# Side-chain swaps in a minibinder against a Sphingobacterium CinA domain

The starting design is a 91-residue minibinder that lays its second and third helices against a CinA C-terminal domain-containing protein from Sphingobacterium. All structures and binding outcomes here are computed predictions, and none has been measured.

Target sequence: MELDKEVIQRIGKLLDRKTVATAESVTAGQLQFMLSQIENAAVNFKGGITAYTLEEKVNLLGIDEDEARASDCVSSQITEDMALQASHLFNADFGIGVTGYATPVEESHFKLYAYFAISYNMQIIVSEKIELNKSFLGAKAQQKYGENILVAFESILAKLFE

Starting binder: LRAARLEYLERITPLAERLLAEAPPEEVRRFKRLARFARRKLAEFQATRNERREANIYDKMAQFAKNNYGDVPEVRALTERFGRLVAAAEQ

The predicted pose of the binder on its target:
Amino acid sequence: MELDKEVIQRIGKLLDRKTVATAESVTAGQLQFMLSQIENAAVNFKGGITAYTLEEKVNLLGIDEDEARASDCVSSQITEDMALQASHLFNADFGIGVTGYATPVEESHFKLYAYFAISYNMQIIVSEKIELNKSFLGAKAQQKYGENILVAFESILAKLFE
Amino acid sequence: LRAARLEYLERITPLAERLLAEAPPEEVRRFKRLARFARRKLAEFQATRNERREANIYDKMAQFAKNNYGDVPEVRALTERFGRLVAAAEQ
């Protein structure tokens, strides 16, 4: 898997000394890996957590159990809460949350999609849905979600700081 | 400094619960989020004696309240008052 190194390094430059952390589910560490590739990543990347199950989202991220059960953990509201919790847990300026489906399952009506959110100063500044066609299964879907999310992160950073 | 930070969390939590209880249907989810974050931050603060963690918990809760509920007068007033008290105590 190849990262777009120009996008990653521009994220680092736009962040300057501001920090980011992640709370992942479907991407299973793809965002953490990609963000660790920033030059001098310890300046900007505080870390991340993967909470893959409902129980771990509730226990580790404080996600509302009833909302999680109602949405199979896949909604804009859940990812927004994950983004806020990532920022809190790692004491970061930005938080990124993501949950979704990398394989077609009954719960997704056999579709591939994910929600992601980006928080800044504990306020949600991006909350979007990514839809993939089924040619992106498993690891390909996970990578594609991570790439789309970081392109969106670069875009909002440019809007905030340029 | 601990006392001022703790008092903020102890005051904003019941305020958030009351706002949730009084919320019109279209605001319920918004104030549920406030109440849930406040309860969690108060519990986390009470569970630690580490000053760095105490500051982070307070800072993130105050930042959350200011940036998302600044249009709610009681939340704004409480958050601004304790912002000043905490800043003064840091001197």

On binder helix 2, R29, K32, R33 and R36 form salt bridges with the target's acidic E67, D64, E80 and D81. Further along, binder residues from both helices surround target H88, while helix 3 extends to the target loop bearing N121 and M122. Each variant is compared with the parent sequence, the best design up to that point. Residues belong to the binder unless identified as the target's.

## F37H+K41L+I57F

F37 on helix 2 rests against target L84, Q85 and M122, while K41 on the same helix and I57 on helix 3 flank target H88. Following these swaps, predicted binding is enhanced, and the variant becomes the parent sequence.

H37 keeps target L84 and hydrogen-bonds to target Q85, which R40 now also bonds. L41 and F57 both meet target H88. Nonpolar cover may suit that ring, but this variant cannot separate the contributions.

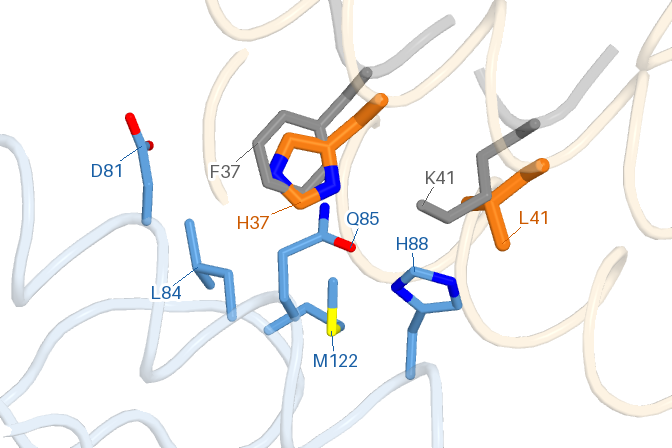
F37H and K41L near target L84, Q85 and H88, with old side chains in gray, new ones in orange and target residues in blue. These views use one predicted model apiece and draw its polar contacts as dashes; the discussion ignores those that don't recur across predictions.

## K60V

K60 on helix 3 hydrogen-bonds to target S87 and the backbone of target A92, and lies along target H88, N91 and M122. K60V yields a binder predicted to grip the target far less firmly, so lysine stays.

Valine touches only target H88 and M122, and Q63 loses its hydrogen bond to target N121. A short, nonpolar side chain apparently cannot replace lysine's reach and terminal amine.

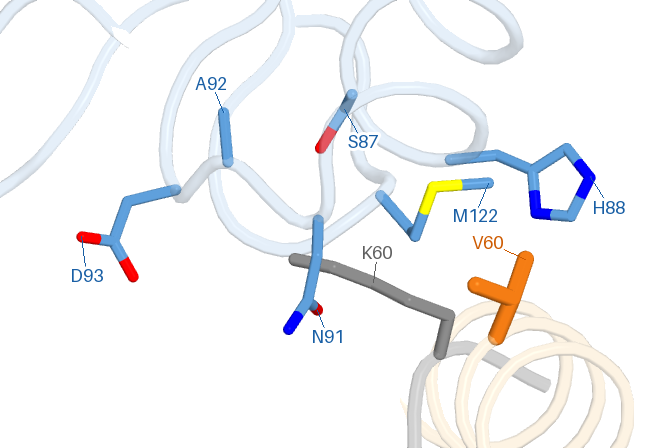
K60V beside target S87, H88, N91, A92 and M122.

## Q63W

Q63 on helix 3 sits against target N121 and M122 and hydrogen-bonds to the former. Variant Q63W behaves as a severely compromised binder in the prediction and is dropped.

The complex has no reliable modelled arrangement, so new contacts cannot be assigned. The indole may be too bulky to fit beside this loop.

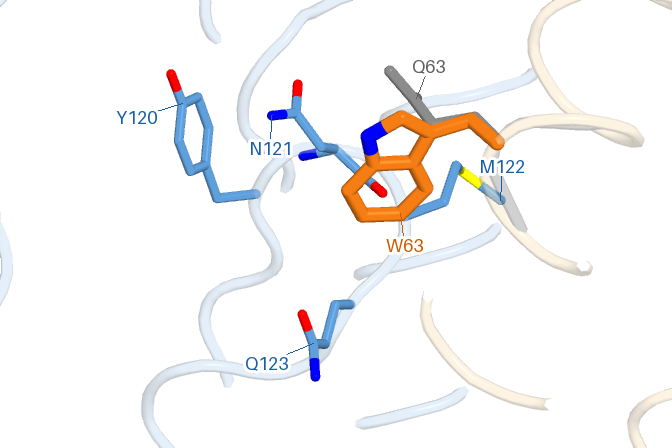
Q63W near target Y120, N121, M122 and Q123, with the variant laid onto the earlier design's pose.

## Q63N

This swap keeps the amide with which Q63 meets target N121 but shortens the side chain by one methylene. Following Q63N, predicted binding is greatly reduced, and glutamine is retained.

N63 only grazes target N121 and leaves target M122. Elsewhere, N56 loses its hydrogen bond to target N91. An amide alone seems insufficient without the length to reach the loop.

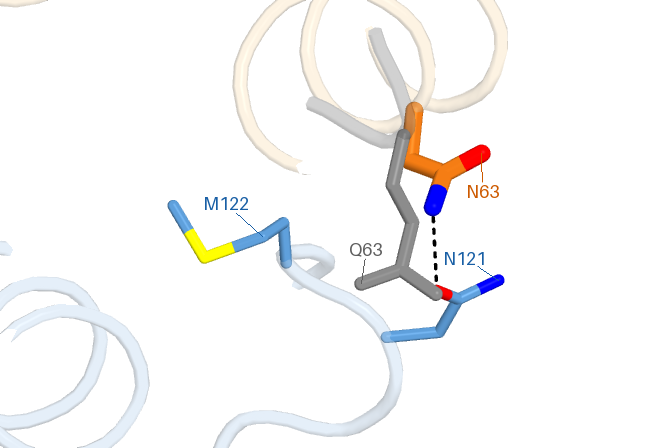
Q63N beside target N121 and M122.

## R29Q

R29 on helix 2 forms a salt bridge with target E67 and leans on target Q77. R29Q yields a binder expected to grip about as firmly as the parent sequence, which is kept.

Glutamine makes only glancing contact with either residue. The salt bridge probably contributes little, as is common for ion pairs at an interface's edge.

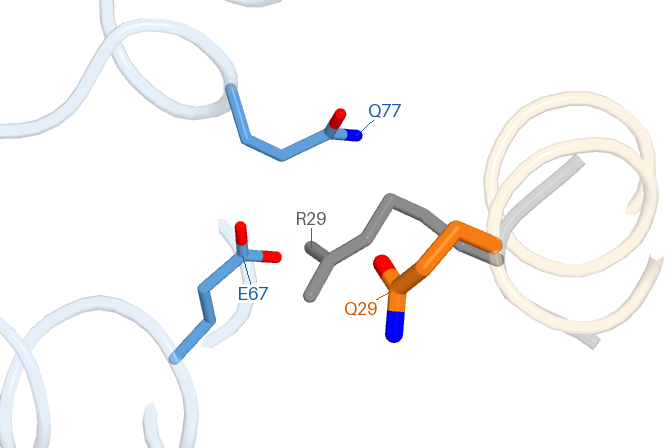
R29Q near target E67 and Q77.

## H37Y

H37 touches target L84 and hydrogen-bonds to target Q85. Variant H37Y behaves as a binder of roughly equivalent predicted strength and is not carried forward.

Tyrosine lies against target Q85 and M122, giving up both the hydrogen bond and the leucine contact. These gains and losses may cancel.

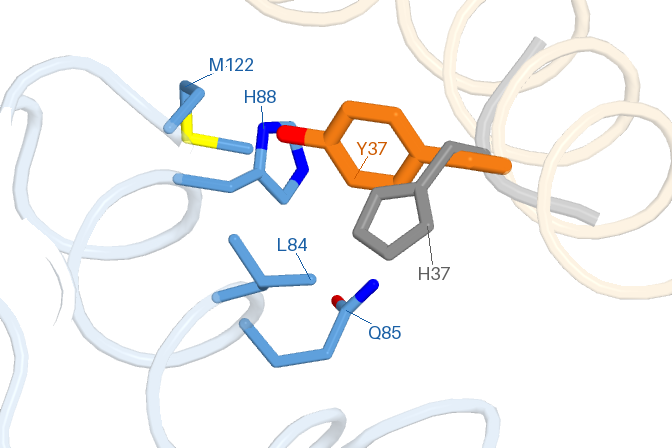
H37Y among target L84, Q85, H88 and M122.

## H37F

This swap replaces the histidine beside target L84 and Q85 with the starting phenylalanine. Following H37F, predicted binding is enhanced, and the variant becomes the parent sequence.

F37 contacts target Q85, H88 and M122, while R29 gains a salt bridge to target D81 and a hydrogen bond to the backbone of target Q77. This partly nonpolar patch seems to prefer a plain aromatic ring to the more polar histidine or tyrosine. The reversal also suggests that the earlier gain came from K41L+I57F.

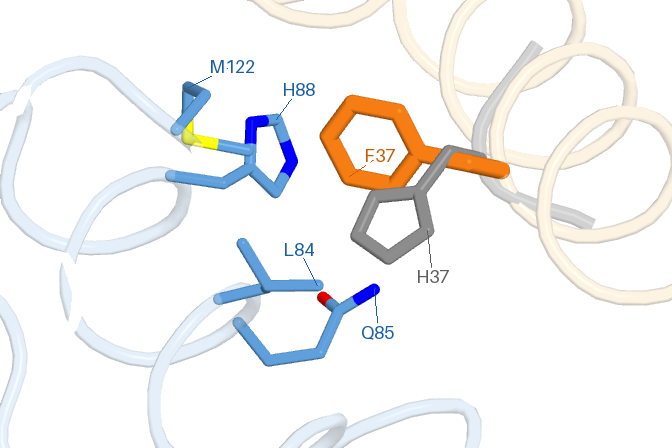
H37F among target L84, Q85, H88 and M122.

## K60S

K60 reaches past target H88 to bond with target S87 and A92. K60S yields a binder predicted to grip less firmly, and it is set aside.

Serine touches and hydrogen-bonds to target H88 but misses lysine's other partners, and Q63 again loses its bond to target N121. The new hydrogen bond may explain why serine costs less than valine.

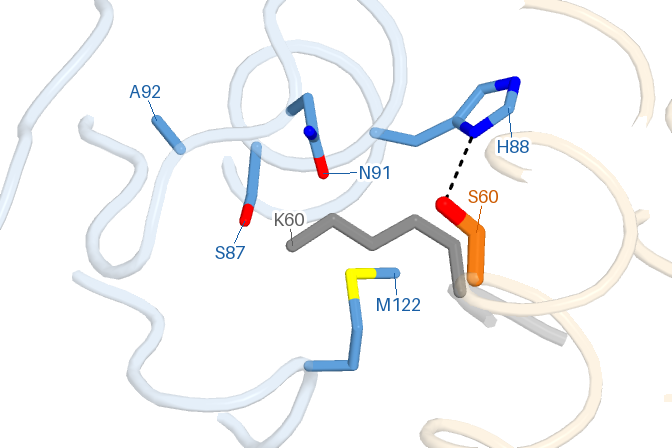
K60S beside target S87, H88, N91, A92 and M122.

## D59S+K60S+Q63M

All three positions lie on helix 3. D59 has no persistent target contact, K60 bonds to target S87 and A92, and Q63 meets target N121 and M122. The variant behaves as a severely compromised binder in the prediction, leaving the parent sequence unchanged.

No dependable binding pose emerges. K60S is unfavorable alone and probably contributes, but the further loss cannot be assigned to a single swap.

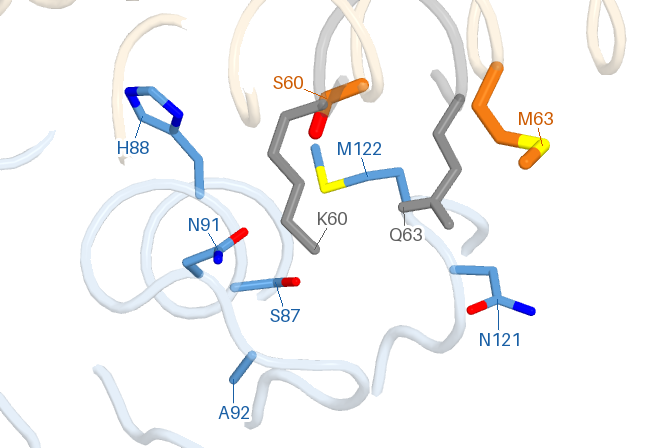
K60S and Q63M near target S87, H88, N121 and M122, with the variant laid onto the earlier design's pose.

## Q63M

Here only Q63 changes, exchanging the amide that bonds to target N121 for a thioether. Following Q63M, predicted binding is essentially unaltered, and glutamine stays.

Methionine lies against target N121 and M122 without the hydrogen bond. Given the asparagine and tryptophan results, the position appears to need a slender side chain of about glutamine's length more than a polar tip.

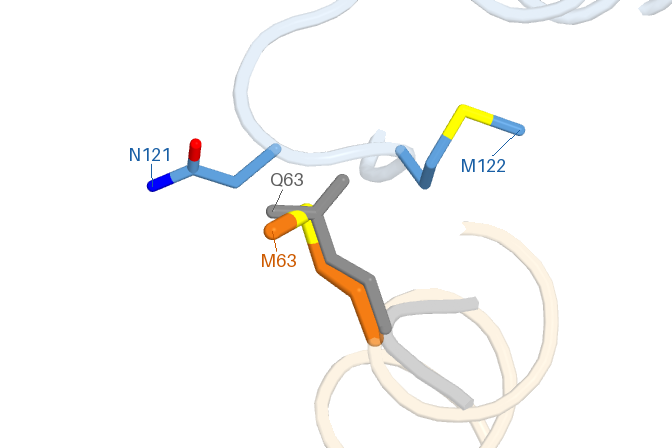
Q63M beside target N121 and M122.

## F57L

F57 on helix 3 rests against target H88. F57L yields a binder expected to grip about as firmly as the parent sequence and is not adopted.

Leucine only brushes the histidine, while F37 loses contact with target Q85 and R29 loses its backbone bond to target Q77. An aromatic ring at position 57 therefore seems dispensable.

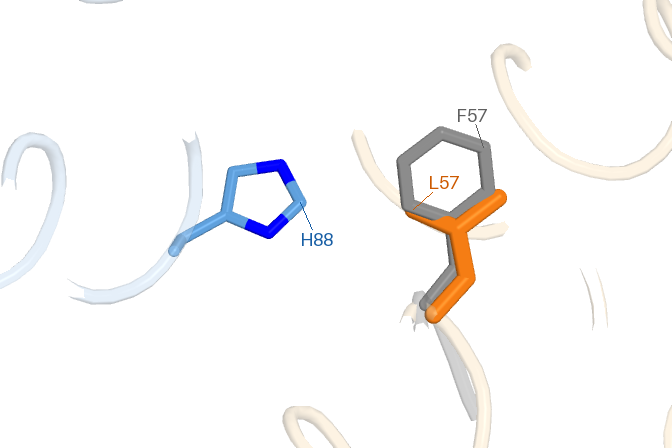
F57L beside target H88.

## F64L

F64 on helix 3 contacts target L84 and M122. Variant F64L behaves as an improved binder in the prediction and becomes the parent sequence.

Leucine keeps only target M122, and Q63 loses its bond to target N121. R40, however, gains contact with target H88 and a hydrogen bond to the backbone of target L61. The smaller side chain may let helix 2 settle more favorably, although its own contacts do not explain the gain.

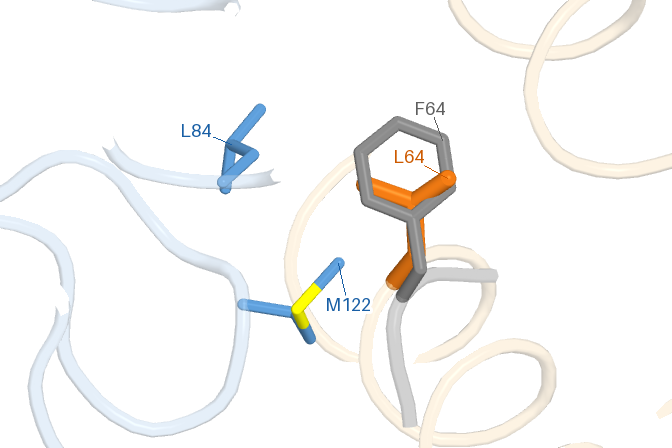
F64L near target L84 and M122.

## F45L

F45 on helix 2 makes no lasting contact with the target. Following F45L, predicted binding is about the same, and phenylalanine is kept.

Leucine also stays clear of the target, which probably accounts for the tolerance. Elsewhere, K32 gains close contact with target D64, and R40 touches target Q85 instead of hydrogen-bonding to it.

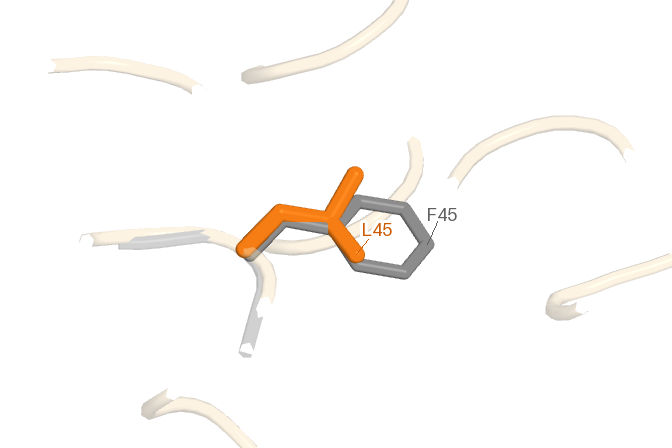
F45L, with no target residue close enough to be drawn.

## E44Y

E44 on helix 2 hydrogen-bonds to target H88. E44Y yields a binder predicted to grip far less firmly, so glutamate remains.

Tyrosine finds no stable partner, and R40 loses its interactions with target L61, Q85 and H88. The carboxylate probably both secures the histidine and helps position R40, one helical turn away.

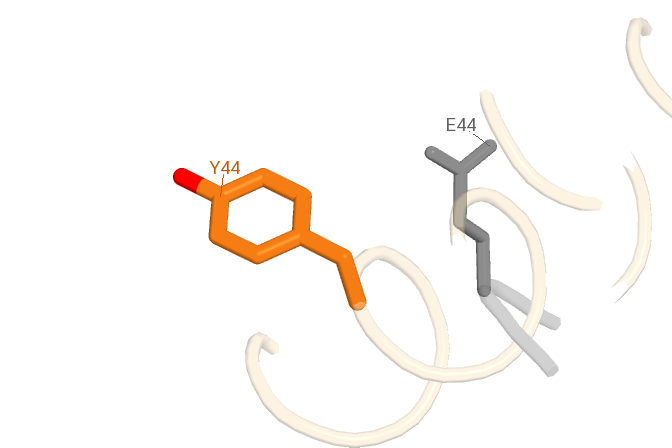
E44Y, with the old binder laid onto the new pose and no target residue close enough to be drawn.

## R40N

R40 on helix 2 hydrogen-bonds to target Q85 and the backbone of target L60 and L61, and lies against target H88. Variant R40N behaves as a compromised binder in the prediction and is discarded.

Asparagine maintains none of these contacts. It presumably lacks the reach of arginine, whose guanidinium can donate hydrogen bonds to several acceptors at once.

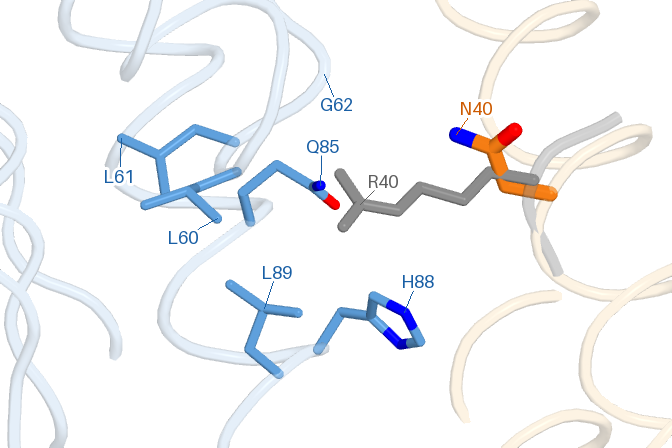
R40N near target L60, L61, G62, Q85 and H88.

## F37Y+K60P+Q63E

F37 covers target L84, Q85 and M122, K60 bonds to target S87 and A92, and Q63 touches target N121 and M122. Following these swaps, predicted binding is greatly reduced, and the parent sequence stands.

The binder cannot be placed on the target with confidence. Proline is a plausible cause, since it removes lysine's amine and tends to disrupt helices, but the swaps are not separated here.

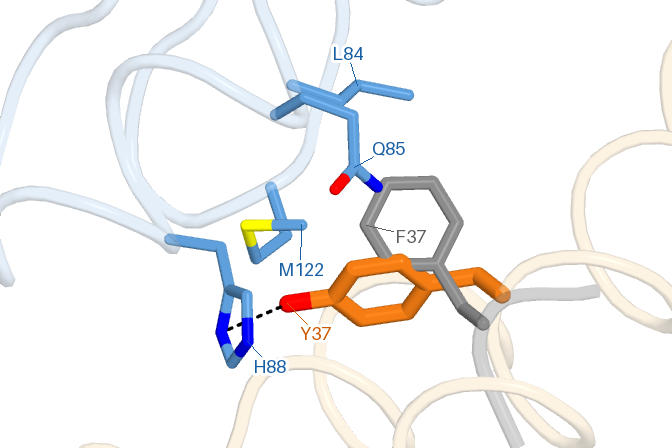
F37Y among target L84, Q85, H88 and M122.

## L41S+K60S+Q63R

L41 and K60 both contact target H88, with K60 also bonding to target S87 and A92, while Q63 lies along target N121 and M122. The combination yields a binder predicted to grip less firmly and is not kept.

S41 scarcely reaches target H88, S60 hydrogen-bonds to it, and R63 retains only target M122. R40 also loses target L61 and H88. Thinner cover around the histidine may matter, though K60S alone caused a comparable decline in an earlier parent sequence.

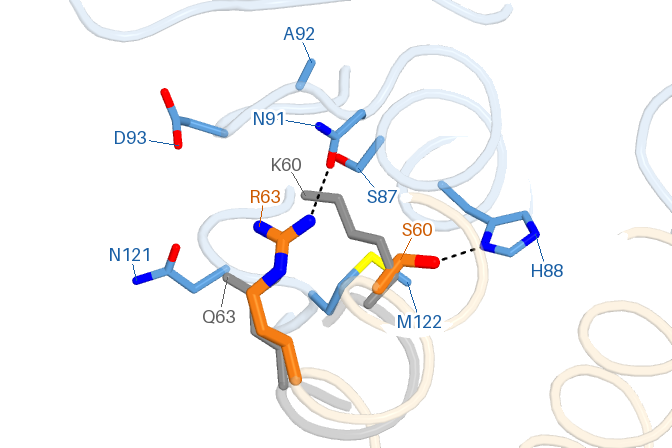
K60S and Q63R near target S87, H88, N121 and M122.

## K60W

K60 spans target H88, N91 and M122 and bonds to target S87 and A92. Variant K60W behaves as a severely compromised binder in the prediction, so lysine is retained.

Tryptophan hydrogen-bonds to target S87 and touches target L84, H88 and M122, but misses target N91 and A92. F37 loses target M122, and R40 loses its bonds to target L61 and Q85. Like valine and serine, the indole fails to engage the loop around target A92, and its bulk probably disturbs neighboring contacts too.

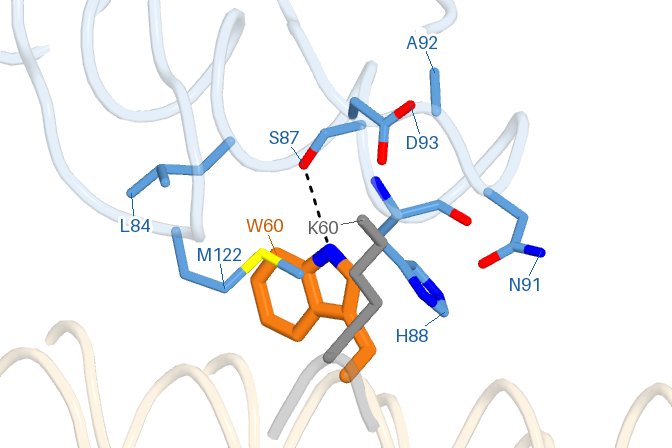
K60W among target L84, S87, H88, N91, A92 and M122.

## The resulting design and the target's preferences

The best design carries K41L+I57F+F64L relative to the start. It is predicted to bind far better than the starting design, and its interface is modelled with confidence.

Final binder: LRAARLEYLERITPLAERLLAEAPPEEVRRFKRLARFARRLLAEFQATRNERREANFYDKMAQLAKNNYGDVPEVRALTERFGRLVAAAEQ

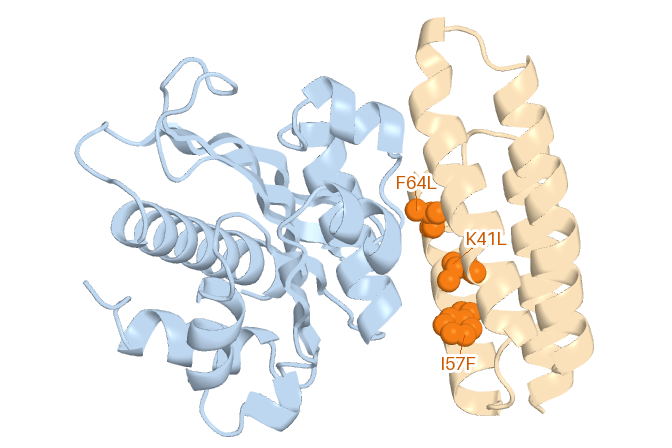
The whole final complex, with the target in pale blue, the binder in pale orange and side chains that differ from the start as orange spheres.

The predictions favor a binder that surrounds target H88 and anchors itself to the backbone on either side. K60 supplies a long, slim donor for target S87 and A92, R40 reaches target L60, L61 and Q85, and E44 hydrogen-bonds to the histidine. Nonpolar residues at 41 and 57 complete this cover, with phenylalanine or leucine serving at 57.

Around target M122, the predictions favor phenylalanine at 37, leucine at 64, and glutamine or methionine at 63. Positions 29 and 45 tolerate the swaps tried, while the salt bridges from K32, R33 and R36 persist but were not tested. The changes to avoid, by these predictions, are shortening the side chains at 40, 60 or 63 and placing large aromatics at 44, 60 or 63.